User: The target is RNA 2',3'-cyclic phosphodiesterase from the Patescibacteria group.

Target sequence: MRCFLGIPLPADCRDAIKSAWHVQDNERSFLKFTDPGQWHVTLAFFGEVDYDHMINLVNLISRALEVPPQGSLKIQSIQSFPTKRPKLYVAKCEPEQKQAWYQTIEDIKDMSSLLAPQIDRKPWTPHVTLARTKQNKILDEYEMPLENIGWVPEFATLFRSELTPQGPHYTPLHEFRLNN

Starting minibinder: SESSIDELVERLLKILKDRNKERIKSLLTRIFGVDLEHLVEEIFKHDDEEVFRELFKKLVKIWLESLKKQ

Reply: Every structure and outcome here is a computed prediction, and none comes from measurement.

User: Is I31S + L64M predicted to strengthen the binder's hold on the target?

Reply: No, predicted binding gets much weaker. Binder I31, in helix 2, packs against target L60 and M111, which the small, polar serine only grazes. M64, in helix 4, gains contact with target H53, but binder I15 loses its packing on target L114, and binder R30 on target D107 and M111. These losses may matter in this background, though the mutations cannot be judged separately. The starting design remains the reference.

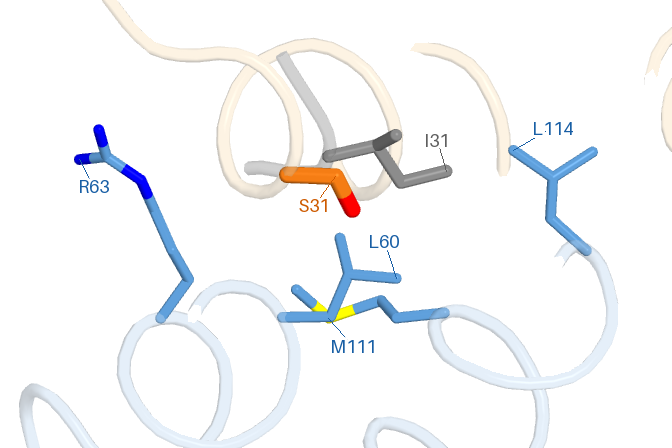
I31S beside target L60, R63, M111 and L114, with the old side chain gray, the new one orange and target residues blue. These views use one predicted model apiece and draw its polar contacts as dashes; the text counts only contacts that most of the models share.

User: Imagine a binder differing from the reference only by F32Y + G33Q. How would its predicted affinity compare?

Reply: Predicted affinity is far lower, and no reliable bound structure emerges. Binder F32, in helix 2, and G33, in the following loop, only brush target R63, so lost contacts do not explain this. An added hydroxyl or the loss of a flexible glycine might disturb the turn.

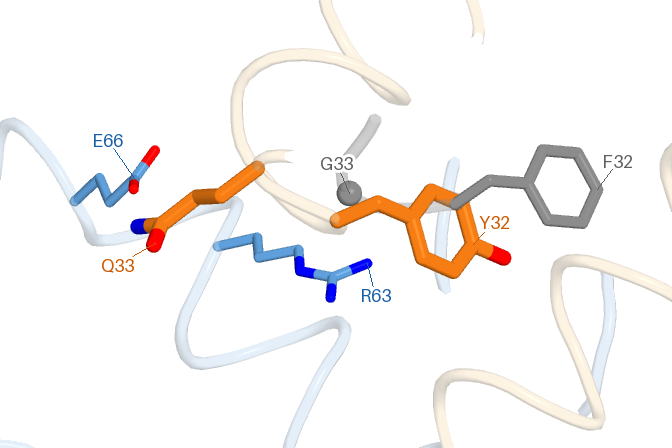
F32Y + G33Q overlaid on the reference pose, with target R63 and E66.

User: Does L8I + N20P + V51I + L67V give a predicted gain in affinity?

Reply: Yes, predicted affinity improves. In helix 1, binder residue 8 shifts from target L114 to L115, while binder L12 and I31 gain packing on target L114. Binder R11 adds a hydrogen bond to the backbone of target S113. The shorter V67, in helix 4, keeps target I55 and N56 but lets go of N59, and binder positions 20 and 51 have no lasting target contact. Fuller coverage of the target's two leucines plausibly helps. All four mutations enter the reference.

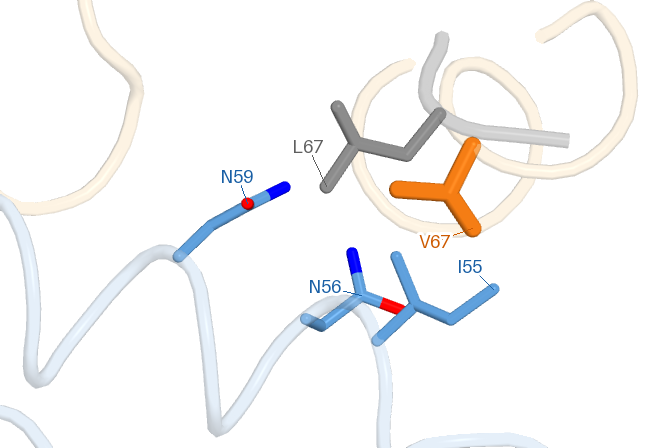
L67V with target I55, N56 and N59.

User: Is I15A + V67T bad news for predicted binding?

Reply: Yes, predicted binding falls sharply. Binder I15, in helix 1, rests on target L114, whereas alanine only skims target S113 and R121. Binder R11 also loses its bond to target S113. T67 keeps valine's contacts but brings a hydroxyl near the nonpolar target I55. Either change could weaken hydrophobic packing, and neither is kept.

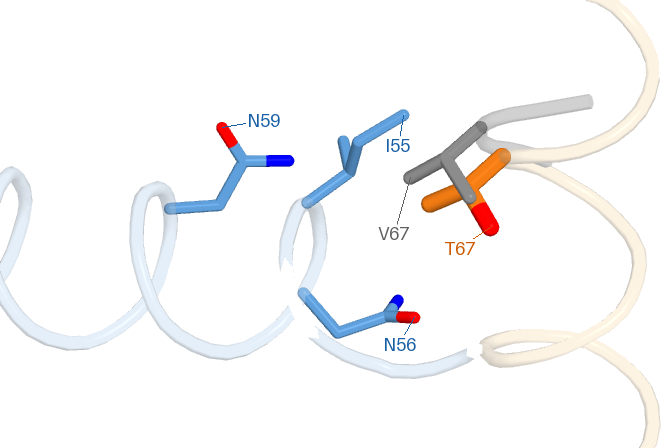
V67T with target I55, N56 and N59.

User: Say we put R11N + R30E + I31V + F32W into the binder. Gain, loss or no real change?

Reply: A large predicted loss, with no dependable placement on the target. In the reference, binder R11 hydrogen-bonds to the backbone of target S113 and L114, binder R30 forms a salt bridge with target D107, and binder I31 packs on target L60, M111 and L114. Asparagine may be too short, and glutamate would be expected to repel that aspartate. With V31 and the bulkier W32 arriving too, the cause stays uncertain.

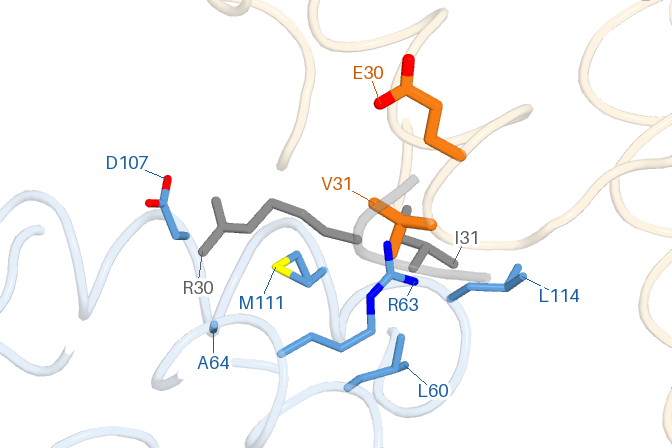
I31V + R30E with target L60, R63, A64, D107, M111 and L114.

User: Does I8V + R30L strengthen the modelled hold?

Reply: No, modelled binding weakens greatly. Binder L30 still packs on target M111 but cannot reproduce arginine's salt bridge to target D107 or its hydrogen bond to the backbone of target A64. Binder R23 loses its bridge to target D110, and V8 gives up isoleucine's packing on target L115. Poorer charge pairing and thinner packing probably both contribute.

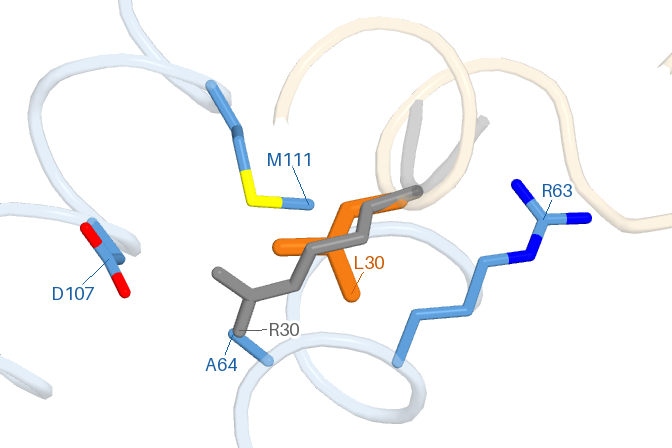
R30L with target R63, A64, D107 and M111.

User: How would a candidate with R30K + L64M compare with the reference?

Reply: Its predicted affinity is higher. Binder K30 loses the bond to target A64 but keeps the salt bridge to target D107 and the packing on M111, suggesting that lysine supplies what is useful here. M64 sits more loosely against target H53 than leucine does. New hydrogen bonds join binder S4 to target H53 and binder W63 to target N59, and binder V67 reaches target N59, although W63 loses other contacts and binder R11 releases target S113. This mixed exchange singles out neither mutation, and both join the reference.

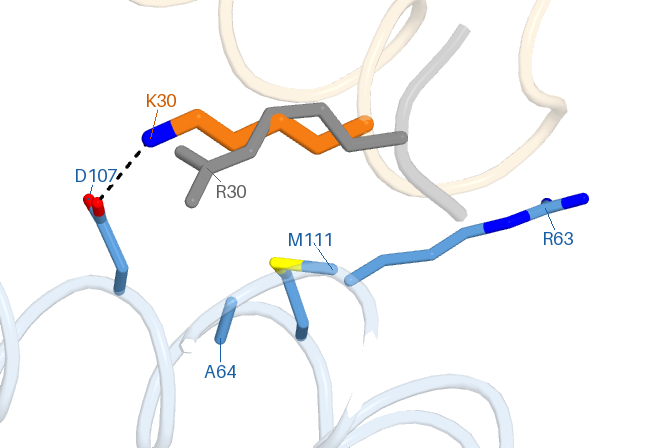
R30K with target R63, A64, D107 and M111.

User: Is K30E + F32Y + M64E + V67P an affinity-raising combination?

Reply: No, it greatly reduces predicted affinity and leaves the binding mode unresolved. Glutamate replaces the binder lysine paired with target D107, and proline could distort helix 4 where binder V67 meets target I55, N56 and N59. Binder F32 and M64 touch the target only lightly in the reference, but their replacements may contribute too.

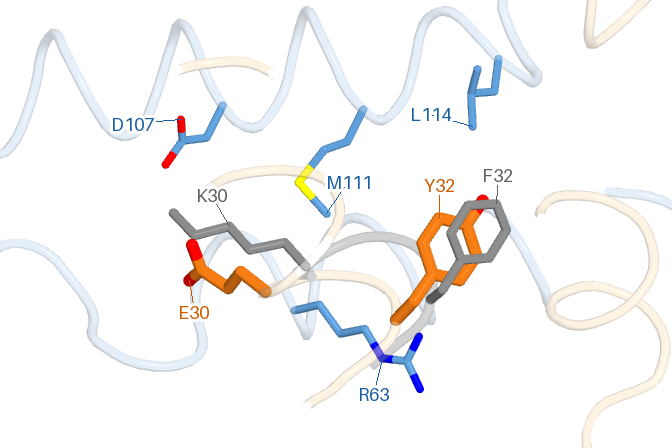
K30E + F32Y overlaid on the reference pose, with target R63, D107, M111 and L114.

User: Would R11M + F32S be bad news for binding?

Reply: Yes, predicted binding is far worse, without a trustworthy complex. Binder R11 packs on target L114 and P117 and hydrogen-bonds to the L114 backbone. Methionine might mimic the packing, but its side chain cannot donate that bond. S32 also removes a large ring that may support the binder's fold.

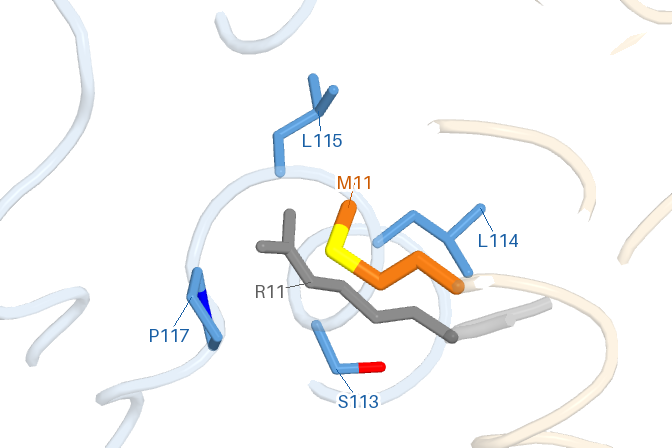
R11M with target S113, L114, L115 and P117.

User: Say we introduce I15L + I31S + L36N + I62L. Which way does binding go?

Reply: It is a predicted gain. Binder L15 packs on target D110, which isoleucine only grazes in the reference. S31 gives up packing on target L60, M111 and L114, but binder L27 now packs on target D107 and M111. Binder K30 trades its salt bridge and M111 contact for a backbone hydrogen bond to target R63. Binder positions 36 and 62 make no sustained target contact.

I31S also appears in the first candidate, so its effect seems to depend on the surrounding sequence, perhaps through how helix 2 settles. All four mutations pass into the reference.

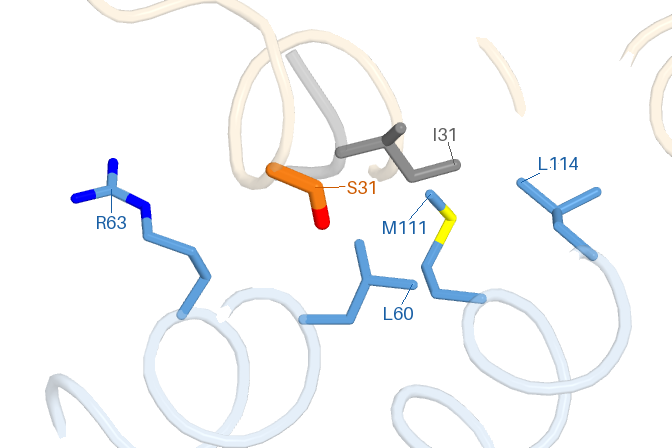
I31S with target L60, R63, M111 and L114.

User: Does R11Y + L27V + V34Y + W63S tighten the predicted hold?

Reply: No, predicted binding gets much weaker, and the binder finds no convincing position. Three contact points change together: binder R11 at target L114 and P117, binder L27 at target D107 and M111, and binder W63, which packs on target N56 and L60 and hydrogen-bonds to N59. Valine and serine probably cover too little surface. Y34 also adds bulk to a binder loop near target R63.

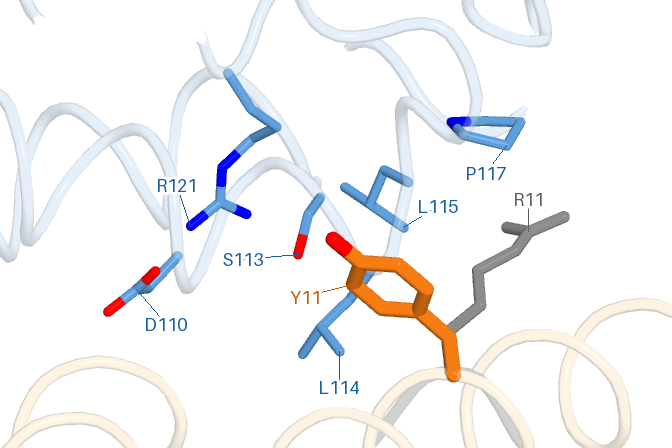
R11Y overlaid on the reference pose, with target D110, S113, L114, L115, P117 and R121.

User: Picture the reference with K14V + R23K + F56Q + W63Q. How does affinity compare?

Reply: It is predicted to be far lower, with the bound arrangement uncertain. Binder R23, in helix 2, bridges target D107 and D110, and lysine may not span both. Glutamine can hydrogen-bond but lacks the broad ring that binder W63 lays on target L60. Binder K14 and F56 have no persistent target contact, though a polar residue at 56 might unsettle the fold.

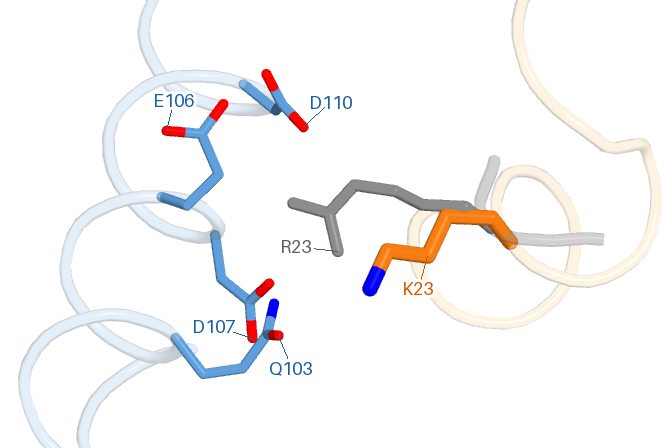
R23K overlaid on the reference pose, with target Q103, E106, D107 and D110.

User: Does S3E + S31V + V40I + M64K raise predicted affinity?

Reply: No, predicted affinity drops steeply, and no reliable pose results. The contacts offer little explanation. Binder S3 and V40 make no steady contact, S31 only skims target N59, L60, R63 and M111, and M64 lightly touches target H53 and N56. Size alone at position 31 is an unlikely answer, since earlier references accommodate isoleucine.

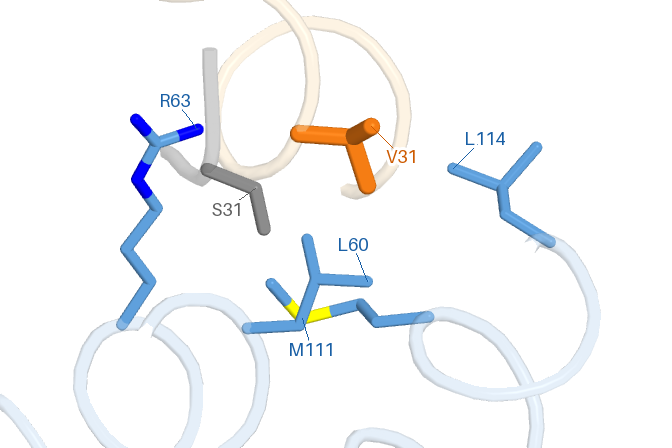
S31V with target L60, R63, M111 and L114.

User: Is K21R + K61R bad news for binding?

Reply: No, neither good nor bad, as predicted binding stays about level. Both binder positions, in helices 2 and 4, keep their positive charge and remain without lasting target contacts. Binder R23 adds a hydrogen bond to the backbone of target E106, with no evident benefit. The reference is unchanged.

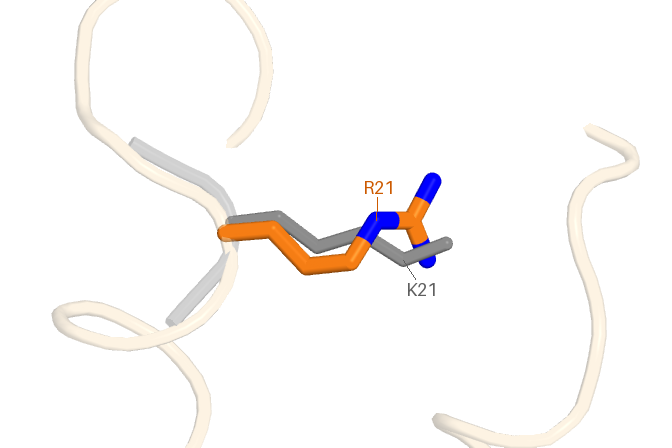
K21R, with no target residue near enough to be drawn.

User: Say we make L12T + R23K + L28Y + V67A. Gain, loss or little change?

Reply: A large predicted loss. Binder K23 retains neither of arginine's salt bridges to target D107 and D110, so charge alone seems insufficient. T12 loses leucine's packing on target L114, Y28 shifts from target M111 to L114, and A67 holds only target I55. Binder I8, R11 and L15 also lose packing, which new contacts from binder K30, S31 and W63 apparently cannot offset.

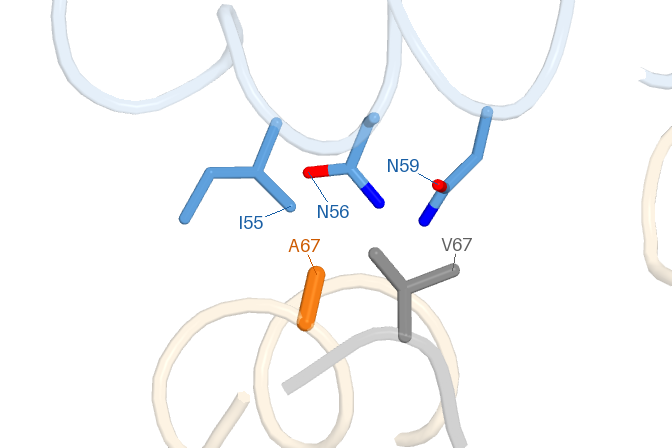
V67A with target I55, N56 and N59.

User: Which design comes out best, and what does this target want?

Reply: The best carries L8I + I15L + N20P + R30K + I31S + L36N + V51I + I62L + L64M + L67V. It has a confidently modelled interface and far better predicted binding than the start.

Final sequence: SESSIDEIVERLLKLLKDRPKERIKSLLTKSFGVDNEHLVEEIFKHDDEEIFRELFKKLVKLWMESVKKQ

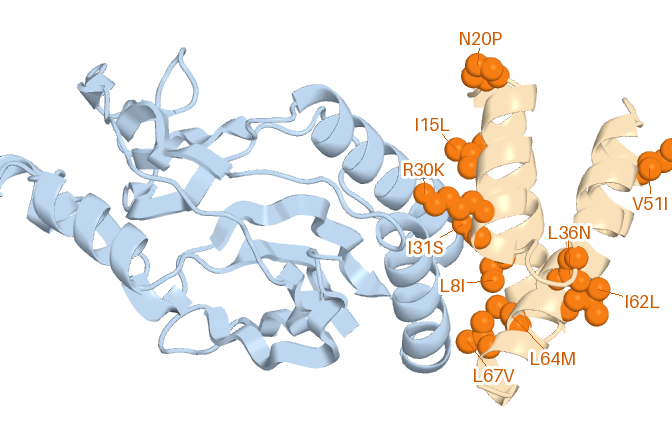
The final complex, with the target pale blue, the binder pale orange and side chains differing from the start as orange spheres.

The predictions favor hydrophobic coverage of the target's helices: binder I8 and L12 around target L114 and L115, binder L27, L28 and F32 around target M111 and L60, and binder W63 and V67 along target I55, N56, N59 and L60. They also favor arginines at binder 19 and 23 facing the acidic target D107 and D110, and at binder 11 to reach the target L114 backbone. Binder 15 suits leucine or isoleucine, binder 30 suits lysine or arginine, and binder 31 depends on context.

They disfavor replacing binder R11, R23, F32 or W63, placing glutamate or leucine at 30, and using alanine, threonine or proline at 67. Because every candidate combines mutations, these preferences are inferred from groups of changes.